User: On the DinB family protein from Sphingobacteriaceae, the site of interest holds an arginine that shares its surface with several greasy side chains, so a binder must deal with both charge and oil.
The target sequence is: MAALPIDSFLEIFDELYIGSYGKSFTWVIDRDPGQGFIDVIKAISAEDASRPLNQSGSTIAAHTEHLRWSLNYALTFFEGKQERRDWNESWKVKAVTTEEWKNLQSTLLNEYIAVRTAVLEATNLDNPQFLTGVMALLPHAAYHLGAIKQMVLMLKE
The starting minibinder, 83 residues long, is: SRERRRALERLKRFAEEIVRELDDPASQDSQRLDRLRRLLAIAIIAFEDAADDEDDDEDDEEKIAILAKILRQASERLKALRQ

Predicted complex (target, then binder):
């Protein structure tokens, strides 16, 4: 019955990854340039992305891989696959070399684009459990964007 | 590389969608124009990412040049619609 309003979902989804893209209004993030997840990670060196910045020992690279992994997992549900993945696998990255960081950034971008396309083309969004999983993509991205933006502030301290 | 080829195919799909939307008589609707601007922004980011690949396959360079031309033309058409 209730269908996902695709354009509205993608407006927020895109904002979280690519920022304001020149608009004077945003729903979630600051409207200043450079505030989307892709913007934030591209502005950070591999060395800074690998720094354990709090008592938890988490790194910006770890959050980035977790988000990338989660998007890749989400794609399997759009593809109708019955994969069961161990969530602990999403947190295996701690530190990255410069090449690994560039590759992780590129892979995250590709996962975002693939999920975006999958949402746009999906024909099974009336299934309540699947719909809930798709809707969760928004708060999950916002959660980790908020986390890494705080970590970026810690780098400046 | 297989990853670069997949990235270029996604970029091609975005470029084709932008052109199709620009050809639609309803393309002047503000929500449709915002969606096109988002697609163009994504395509530019994806193009820049693919262009940074250190694998200098000659066939890939030709595809990149063609896609850059398509994106520039789409950008010019979109700007004209905003007037």
């Amino acid at each position: 019955m209730a269908a996902l309003p695709i354009d509205s979902f993608l407006e927020i989804f895109d904002e979280l990854y690519i920022g304001s893209y020149g608009k004077s209004f945003t729903w979630v993030i600051d409207r200043d340039p450079g505030q989307g997840f892709i913007d934030v990670i591209k502005a950070i060196s591999a060395e800074d992305a690998s720094r354990p910045l709090n008592q938890s020992g988490s790194t910006i690279a770890a959050h980035t891989e977790h988000l990338r992994w989660s998007l890749n997992y989400a794609l399997t549900f759009f593809e109708g696959k019955q994969e069961r993945r161990d969530w602990n696998e999403s947190w295996k990255v701690k530190a990255v070399t410069t090449e690994e960081w560039k590759n992780l950034q590129s892979t995250l971008l590709n996962e975002y684009i693939a999920v975006r396309t999958a949402v746009l083309e999906a024909t099974n969004l009336d299934n309540p459990q699947f719909l809930t999983g798709v809707m969760a993509l928004l708060p999950h991205a916002a959660y980790h964007l908020g986390a890494i933006k705080q970590m970026v502030l810690m780098l400046k301290e | 590389s297989r990853e670069r080829r997949r990235a270029l195919e996604r970029l091609k799909r975005f470029a084709e969608e932008i052109v199709r939307e620009l050809d639609d008589p309803a393309s002047q609707d503000s929500q449709r124009l915002d969606r096109l601007r988002r697609l163009l922004a994504i395509a530019i980011i994806a193009f820049e990412d693919a262009a940074d690949d250190e694998d200098d396959d000659e066939d890939d360079e030709e595809k990149i040049a063609i896609l850059a031309k398509i994106l520039r033309q789409a950008s010019e058409r979109l700007k004209a619609l905003r007037q």
What does this binder set against that arginine?

Model: The arginine is the target's R116, and its neighbors at the site include I113, Y112 and L120. The binder's second helix meets it with I42, which packs against it, while binder R38 brings a like charge close. R38 also forms a salt bridge with the target's D14. Elsewhere on that helix, R35 pairs with target D7, I45 packs on I18 and L109, and D49 pairs with K42 and hydrogen-bonds to S106. All of these structures and binding effects are computed estimates, and only experiments could confirm them. Each step below is compared with the parent, meaning the best design so far.

User: Start with L39Y. Is this variant predicted to strengthen or weaken binding to the target?

Model: Predicted to strengthen it, so Y39 joins the parent. Position 39 is on helix 2, where L39 made only slight contact with the target's R116. Y39 hydrogen-bonds to D14 and R116 and packs on both, as well as on I18. A likely reason is that tyrosine offers an aromatic ring and a polar hydroxyl together, which suits a mixed patch. The pose also shifts, and R35 trades its salt bridge with D7 for packing on Y21.

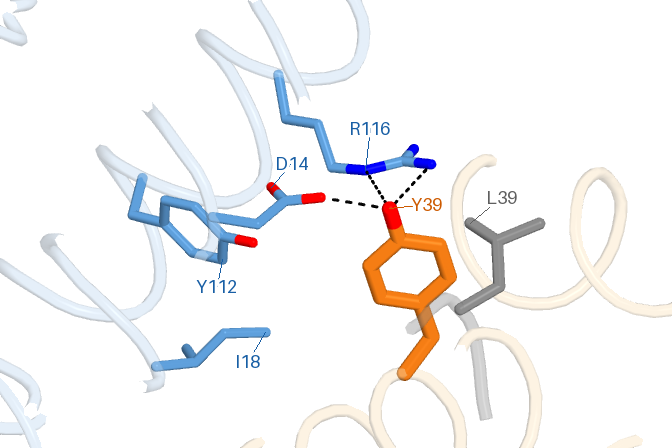
L39Y, with the old side chain in gray, the new one in orange and target residues D14, I18, Y112 and R116 in blue. These views use one predicted model apiece and draw its polar contacts as dashes; the text goes by what most predictions agree on, which may be fewer bonds.

User: Next come two swaps together, R10N on helix 1 and R35E on helix 2. Do they give this binder better affinity for the target than the parent has?

Model: No, much poorer affinity is predicted, and the parent stays. R10 had a salt bridge with the target's E111 and packed on A114; N10 keeps only the packing. R35 hydrogen-bonded to and packed on target Y21, whereas E35 packs on K23 instead. Both swaps remove positive charge from a binder facing several target acids, which may hurt, but this step can't say which one matters more.

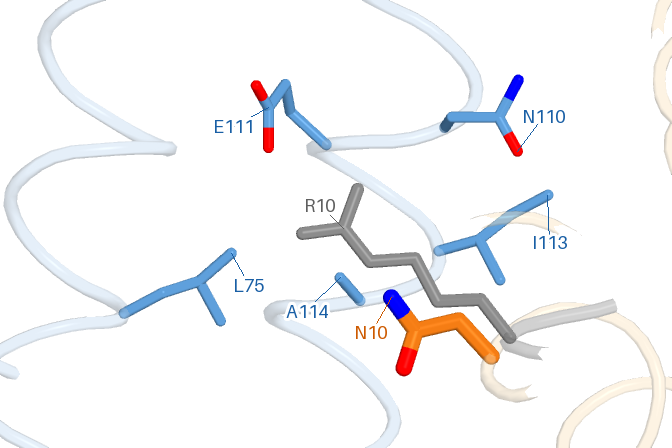
R10N, shown with target residues L75, N110, E111, I113 and A114.

User: What about F14L on helix 1? Does it weaken or strengthen the association of the binder with the target?

Model: It is predicted to do neither, and the parent is unchanged. F14 packed on the target's I113 and R116, while the smaller, non-aromatic L14 only grazes R116. The pose moves too: R38 picks up packing on E11 and D14, while Y39 gives up its hydrogen bond to D14. Those gains and losses may roughly cancel.

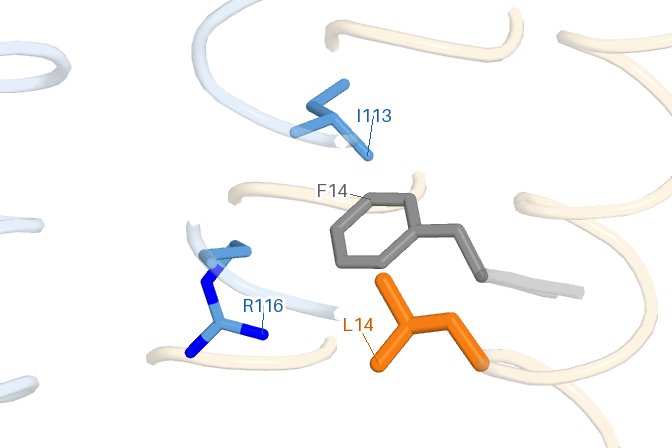
F14L, shown with target residues I113 and R116.

User: And E3L, near the start of helix 1? Does the binder bind the target better with it?

Model: No, worse, by prediction, so E3 stays. Neither E3 nor L3 holds a steady contact with the target here, so the residue's own contacts don't explain the loss. The pose does shift, with R35 regaining its salt bridge to D7 and Y39 losing its hydrogen bond to D14.

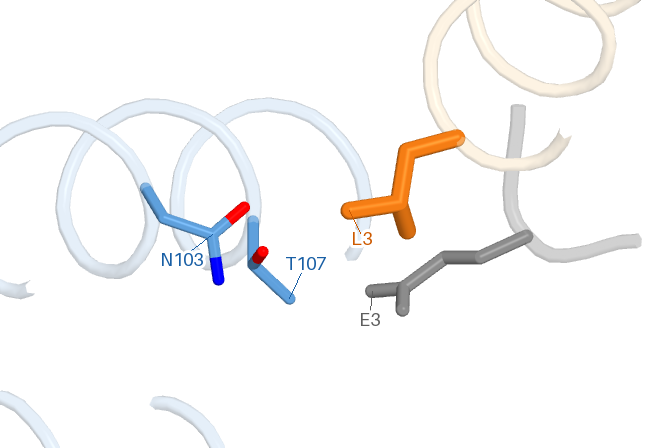
E3L, shown with target residues N103 and T107.

User: Now R10N returns, this time beside D34E on helix 2. Is the pair predicted to strengthen or weaken binding to the target?

Model: Predicted to strengthen it, and both swaps carry forward. N10 gives up the salt bridge with the target's E111 and touches N110, I113 and A114 only lightly. E34, like D34, just brushes target Y21. These contacts don't account for the gain. The step does show that R10N can sit in an improved design, which makes R35E the likelier culprit in the earlier pair, though R35E was never tried alone.

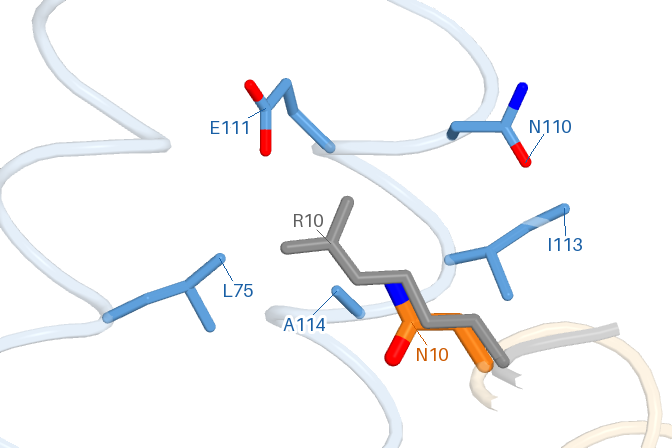
R10N, paired here with D34E, shown with target residues L75, N110, E111, I113 and A114.

User: Take R6N on helix 1 with D49H on helix 2. Does this pair give better affinity than the parent has?

Model: No, far poorer affinity is expected, and the parent holds. R6 had a salt bridge with the target's E111, and D49 hydrogen-bonded to and packed on S106. With both changed, the model can no longer place either residue reliably. Neutral asparagine can't replace the salt bridge, which probably contributes, but the two swaps aren't separated.

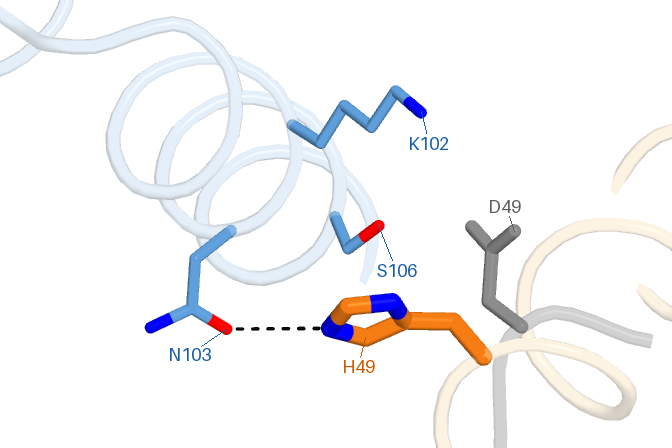
D49H, shown with target residues K102, N103 and S106.

User: Then Y39F and I42V, both on helix 2. Do they weaken or strengthen the association of the binder with the target?

Model: They are predicted to weaken it, so neither is kept. F39 still packs on the target's D14, I18 and R116 but loses the hydrogen bonds Y39 made to D14 and R116. V42 packs on I18, as I42 did, and on L109 as well. The missing hydroxyl is the more visible loss, though the smaller valine could also play a part.

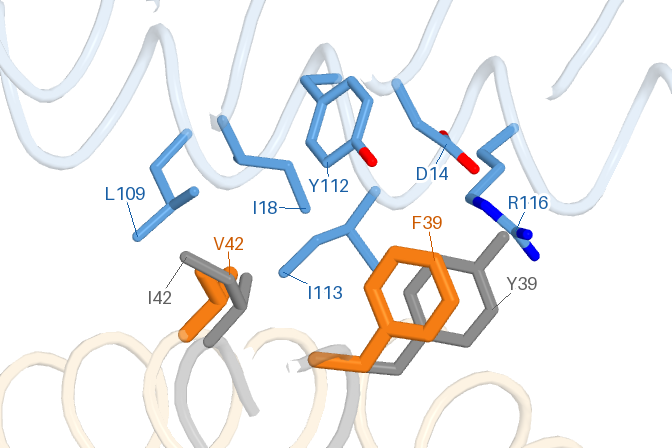
Y39F and I42V, shown with target residues D14, I18, L109, Y112, I113 and R116.

User: Position 39 again, as Y39N, together with D52L toward the end of helix 2. Does the binder bind the target better with these?

Model: No, much worse, according to the prediction, and the parent remains. N39 keeps a hydrogen bond to the target's R116 but loses the one to D14 and all of the packing. D52 barely touched K102, and L52 has no steady contact. Losing the aromatic ring probably costs something, but the pose also shifts, and F14 comes away from I113 and R116.

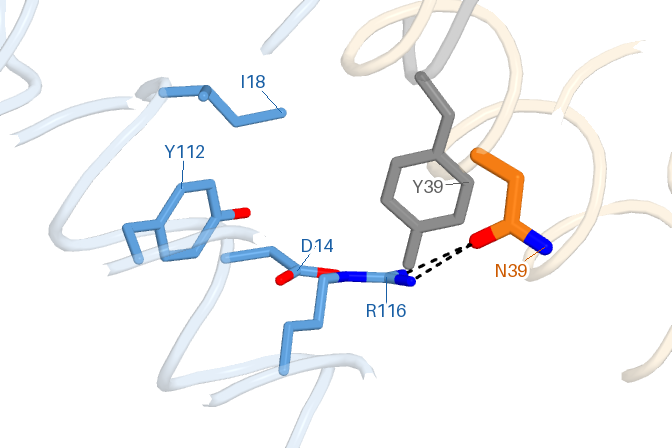
Y39N, shown with target residues D14, I18, Y112 and R116.

User: How about R6H on helix 1 with R38V on helix 2? Is the pair predicted to strengthen or weaken binding?

Model: Predicted to weaken it severely; the parent stands. R6 paired with the target's E111, while the side chain of R38 hydrogen-bonded to the backbone of I18 and packed on I18 and Y21. Neither replacement can be positioned with confidence. Valine has no charge or hydrogen-bonding group in its side chain, a plausible part of the problem.

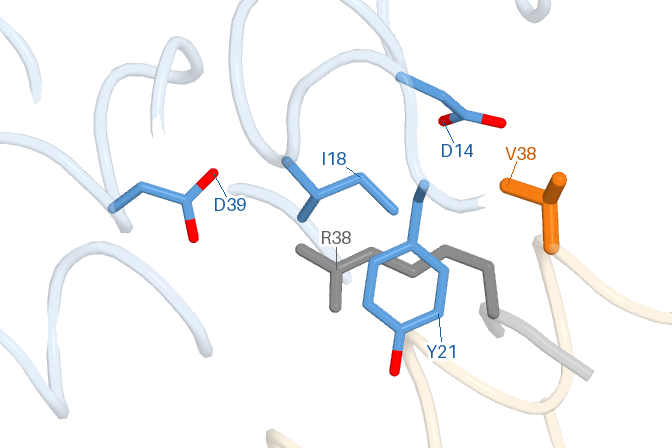
R38V, shown with target residues D14, I18, Y21 and D39.

User: Next, L11I on helix 1 and D52I on helix 2. Do they give better affinity than the parent has?

Model: No, a far poorer affinity is predicted, and both are dropped. The old contacts were slight: L11 against the target's I113 and D52 against K102. The variant's interface is too uncertain to read, so contacts don't explain the size of the drop.

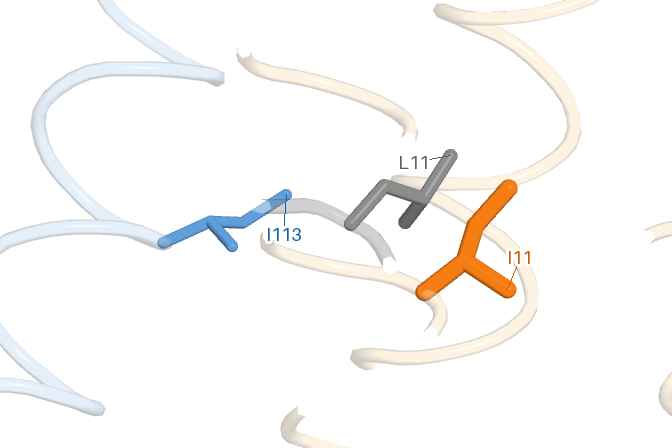
L11I, laid onto the earlier design's pose, with target residue I113.

User: Consider S30A and A46L, both on helix 2. Do they weaken or strengthen the association with the target?

Model: They are predicted to strengthen it, and both join the parent. A46 packed on the target's L109; the larger L46 reaches I113 as well, and more greasy surface there is a likely benefit. Position 30 has no steady contact before or after. The pose shifts, and E3 now packs on T107 and hydrogen-bonds to N110 through both its side chain and its backbone. The credit can't be divided between the swaps.

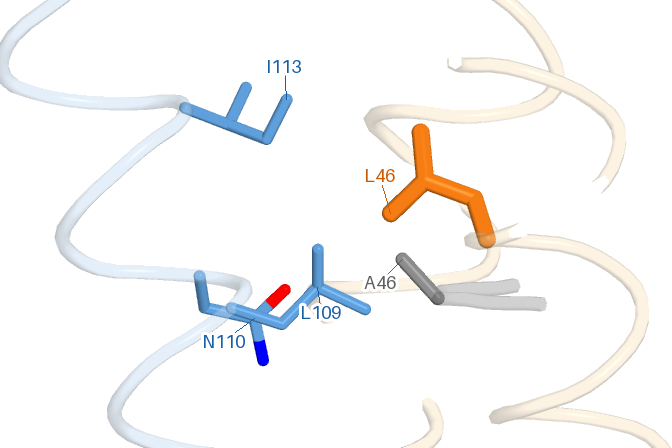
A46L, shown with target residues L109, N110 and I113.

User: With E3 now in contact, try E3R on helix 1 and E34D on helix 2. Does the binder bind the target better?

Model: No, worse, the prediction says, and the parent stays. R3 leaves the target's T107 and N110 for hydrogen bonds to N103 and S106. D34 still packs on K23 but loses the hydrogen bond E34 made to Y21, and its negative charge lies close to E11. The salt bridges from R6 to E111 and from D49 to K42 also disappear, so several losses could be responsible.

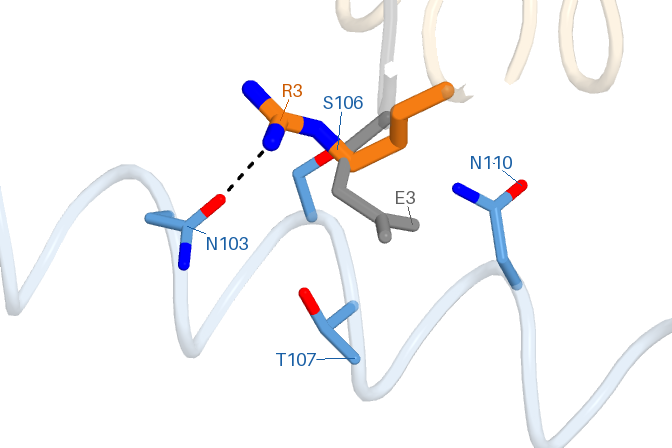
E3R, shown with target residues N103, S106, T107 and N110.

User: What of A41K and L46D, both on helix 2? Is that variant predicted to strengthen or weaken binding?

Model: Predicted to weaken it drastically, so neither swap is kept. A41 packed on the target's Y21, and L46 on L109 and I113. Afterward neither residue has a dependable position. A charged aspartate is a poor match for two greasy side chains, a probable factor, though the lysine may contribute.

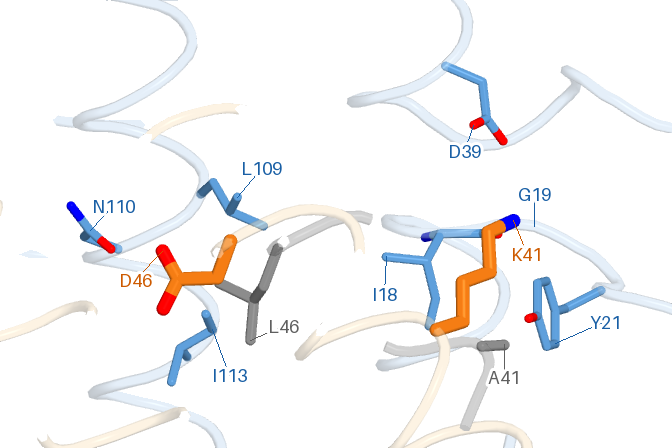
A41K and L46D, shown with target residues I18, G19, Y21, D39, L109, N110 and I113.

User: And E3F on helix 1 with Y39K on helix 2? Better affinity than the parent has?

Model: No, poorer affinity by prediction, and the parent is untouched. F3 packs on the target's N103 but loses the contacts with T107 and N110; its nonpolar side chain can't hydrogen-bond. Y39, which in this parent only brushes R116 and L120, becomes a lysine with no steady contact. The lost polar contacts at position 3 are the clearer change.

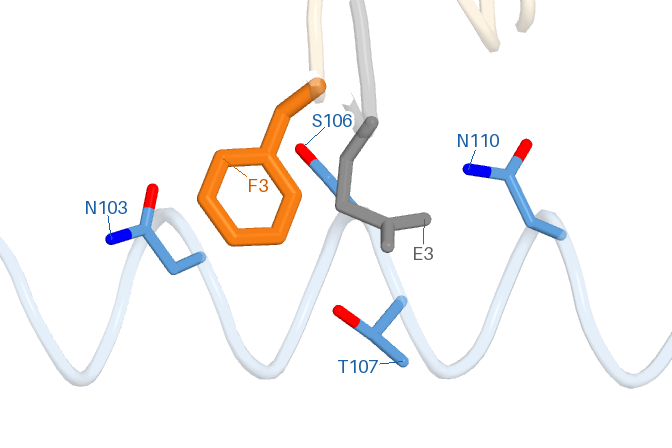
E3F, shown with target residues N103, S106, T107 and N110.

User: Now R38F by itself, on helix 2. Does it weaken or strengthen the association with the target?

Model: It is predicted to weaken it greatly, so R38 stays. R38 packed on the target's D14 and Y21 and held a salt bridge with D14. F38 packs on I18 and Y21, but an uncharged ring can't answer the acid. That is the likely reason, although the pose also shifts and E3 loses its contacts with T107 and N110.

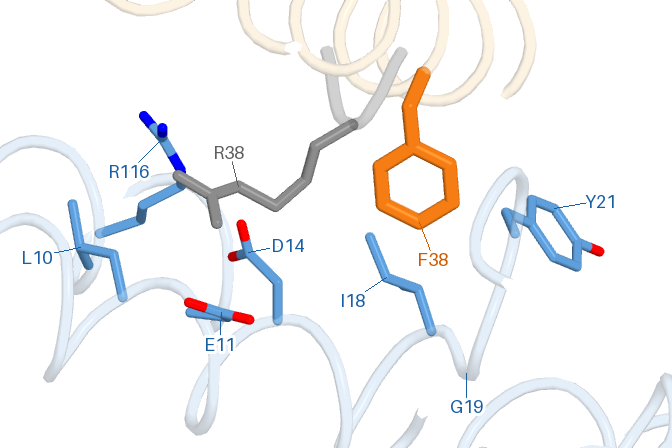
R38F, shown with target residues L10, E11, D14, I18, G19, Y21 and R116.

User: Try A7G on helix 1 with R32K on helix 2. Does the binder bind the target better with these?

Model: Yes, better, as modelled, and both are carried forward. Yet G7 touches the target's N110 as lightly as A7 did, and position 32 has no steady contact either way. D49 gains packing on K42, while R37 loses a hydrogen bond to the backbone of G22. The contacts don't clearly explain the gain.

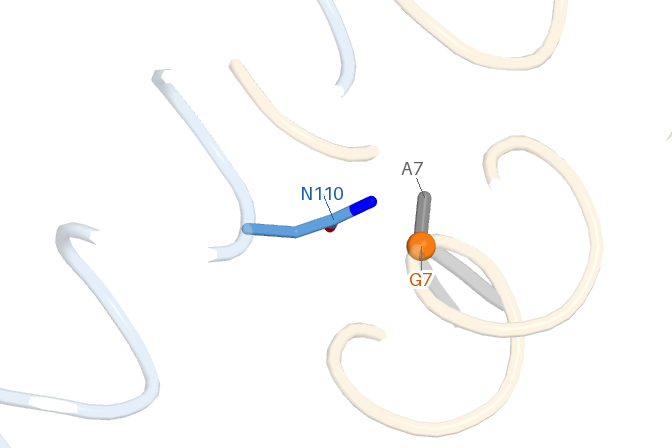
A7G, shown with target residue N110.

User: E3L comes back, now with L40I on helix 2. Is the pair predicted to strengthen or weaken binding?

Model: Predicted to weaken it, and the parent holds. L3 packs on the target's N103 and S106 but gives up E3's hydrogen bonds to N110 and its packing on T107. Position 40 has no steady contact in either form. Trading a polar side chain for a greasy one beside polar neighbors is a reasonable explanation.

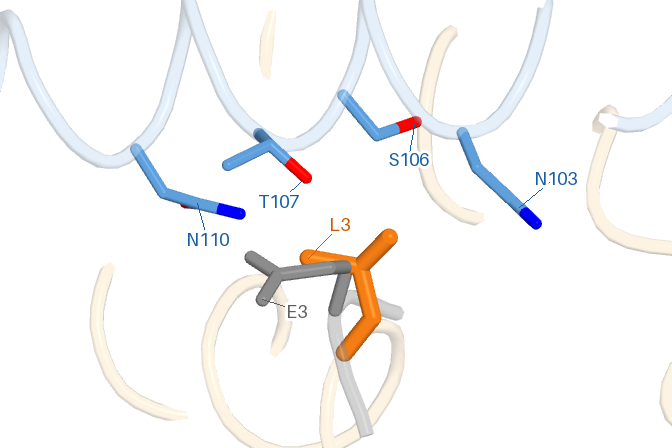
E3L, paired here with L40I, shown with target residues N103, S106, T107 and N110.

User: And E3L with E21R, both on helix 1? Better affinity than the parent has?

Model: No, poorer affinity again in the prediction, with nothing carried forward. L3 keeps packing on the target's T107 and adds N103 and S106, but the hydrogen bonds to N110 are gone. R21, like E21, has no steady contact. R35 gains a salt bridge with D7, evidently not enough to compensate.

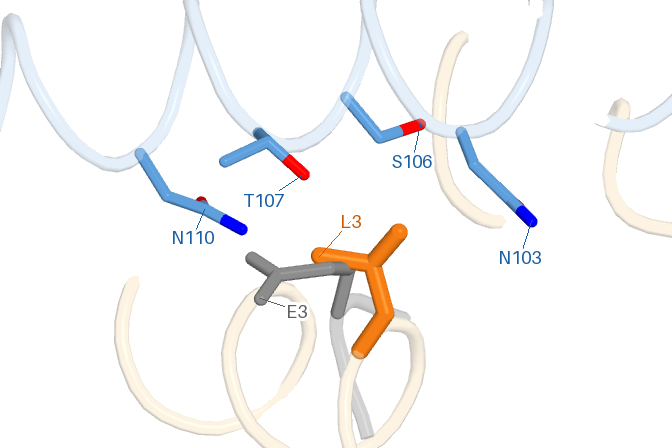
E3L, paired here with E21R, shown with target residues N103, S106, T107 and N110.

User: Finally, F14L once more, in the current parent. Does it weaken or strengthen the association?

Model: It is predicted to weaken it greatly, and F14 remains. F14 packs on the target's I113, whereas L14 has no trustworthy placement. The same swap was nearly neutral in an earlier parent, so its cost depends on the surrounding design. The smaller, non-aromatic side chain may simply be tolerated less here.

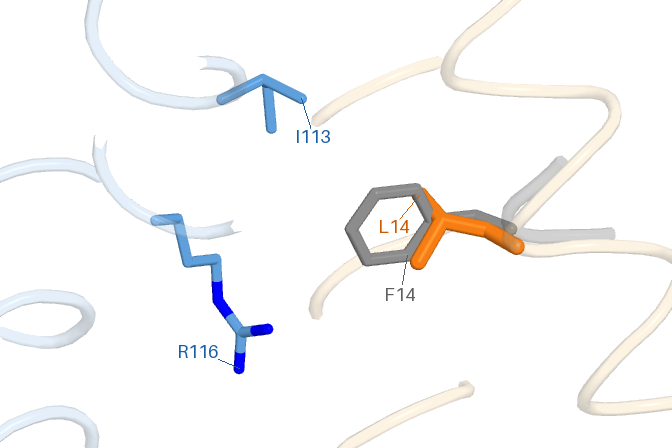
F14L, laid onto the earlier design's pose, with target residues I113 and R116.

User: Which design comes out best overall?

Model: The parent left by the A7G and R32K step. It combines L39Y, R10N, D34E, S30A, A46L, A7G and R32K, and is predicted to bind far better than the start.
The best design is: SRERRRGLENLKRFAEEIVRELDDPASQDAQKLERLRRYLAIAIILFEDAADDEDDDEDDEEKIAILAKILRQASERLKALRQ

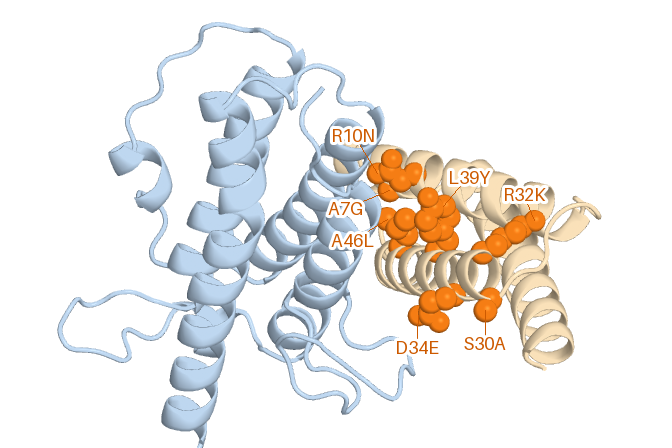
The whole final complex, with the target in pale blue, the binder in pale orange and the side chains that differ from the start as orange spheres.

User: So what does this target want from a binder?

Model: The predictions favor two helices that match charge with charge and grease with grease. On helix 2, position 38 wants arginine for the target's D14: phenylalanine alone was costly, and valine failed in a pair. Positions 42, 45 and 46 supply greasy packing for I18, L109 and I113, and an acid at 46 is best avoided. D49 suits K42 and S106. Tyrosine is favored at 39, though its replacements after that first gain were all tested alongside other swaps. Glutamate looks sound at 34, and an acid at 35 looks risky, neither tested alone.

On helix 1, R6 answers E111, and both pairs that removed it fared far worse. Position 3 favors glutamate, which in the final design hydrogen-bonds to N110; leucine lost ground every time, including alone. Position 14 favors phenylalanine against I113, most clearly in the later design. N10 is acceptable despite losing a salt bridge, a reminder that counting contacts alone doesn't predict every result.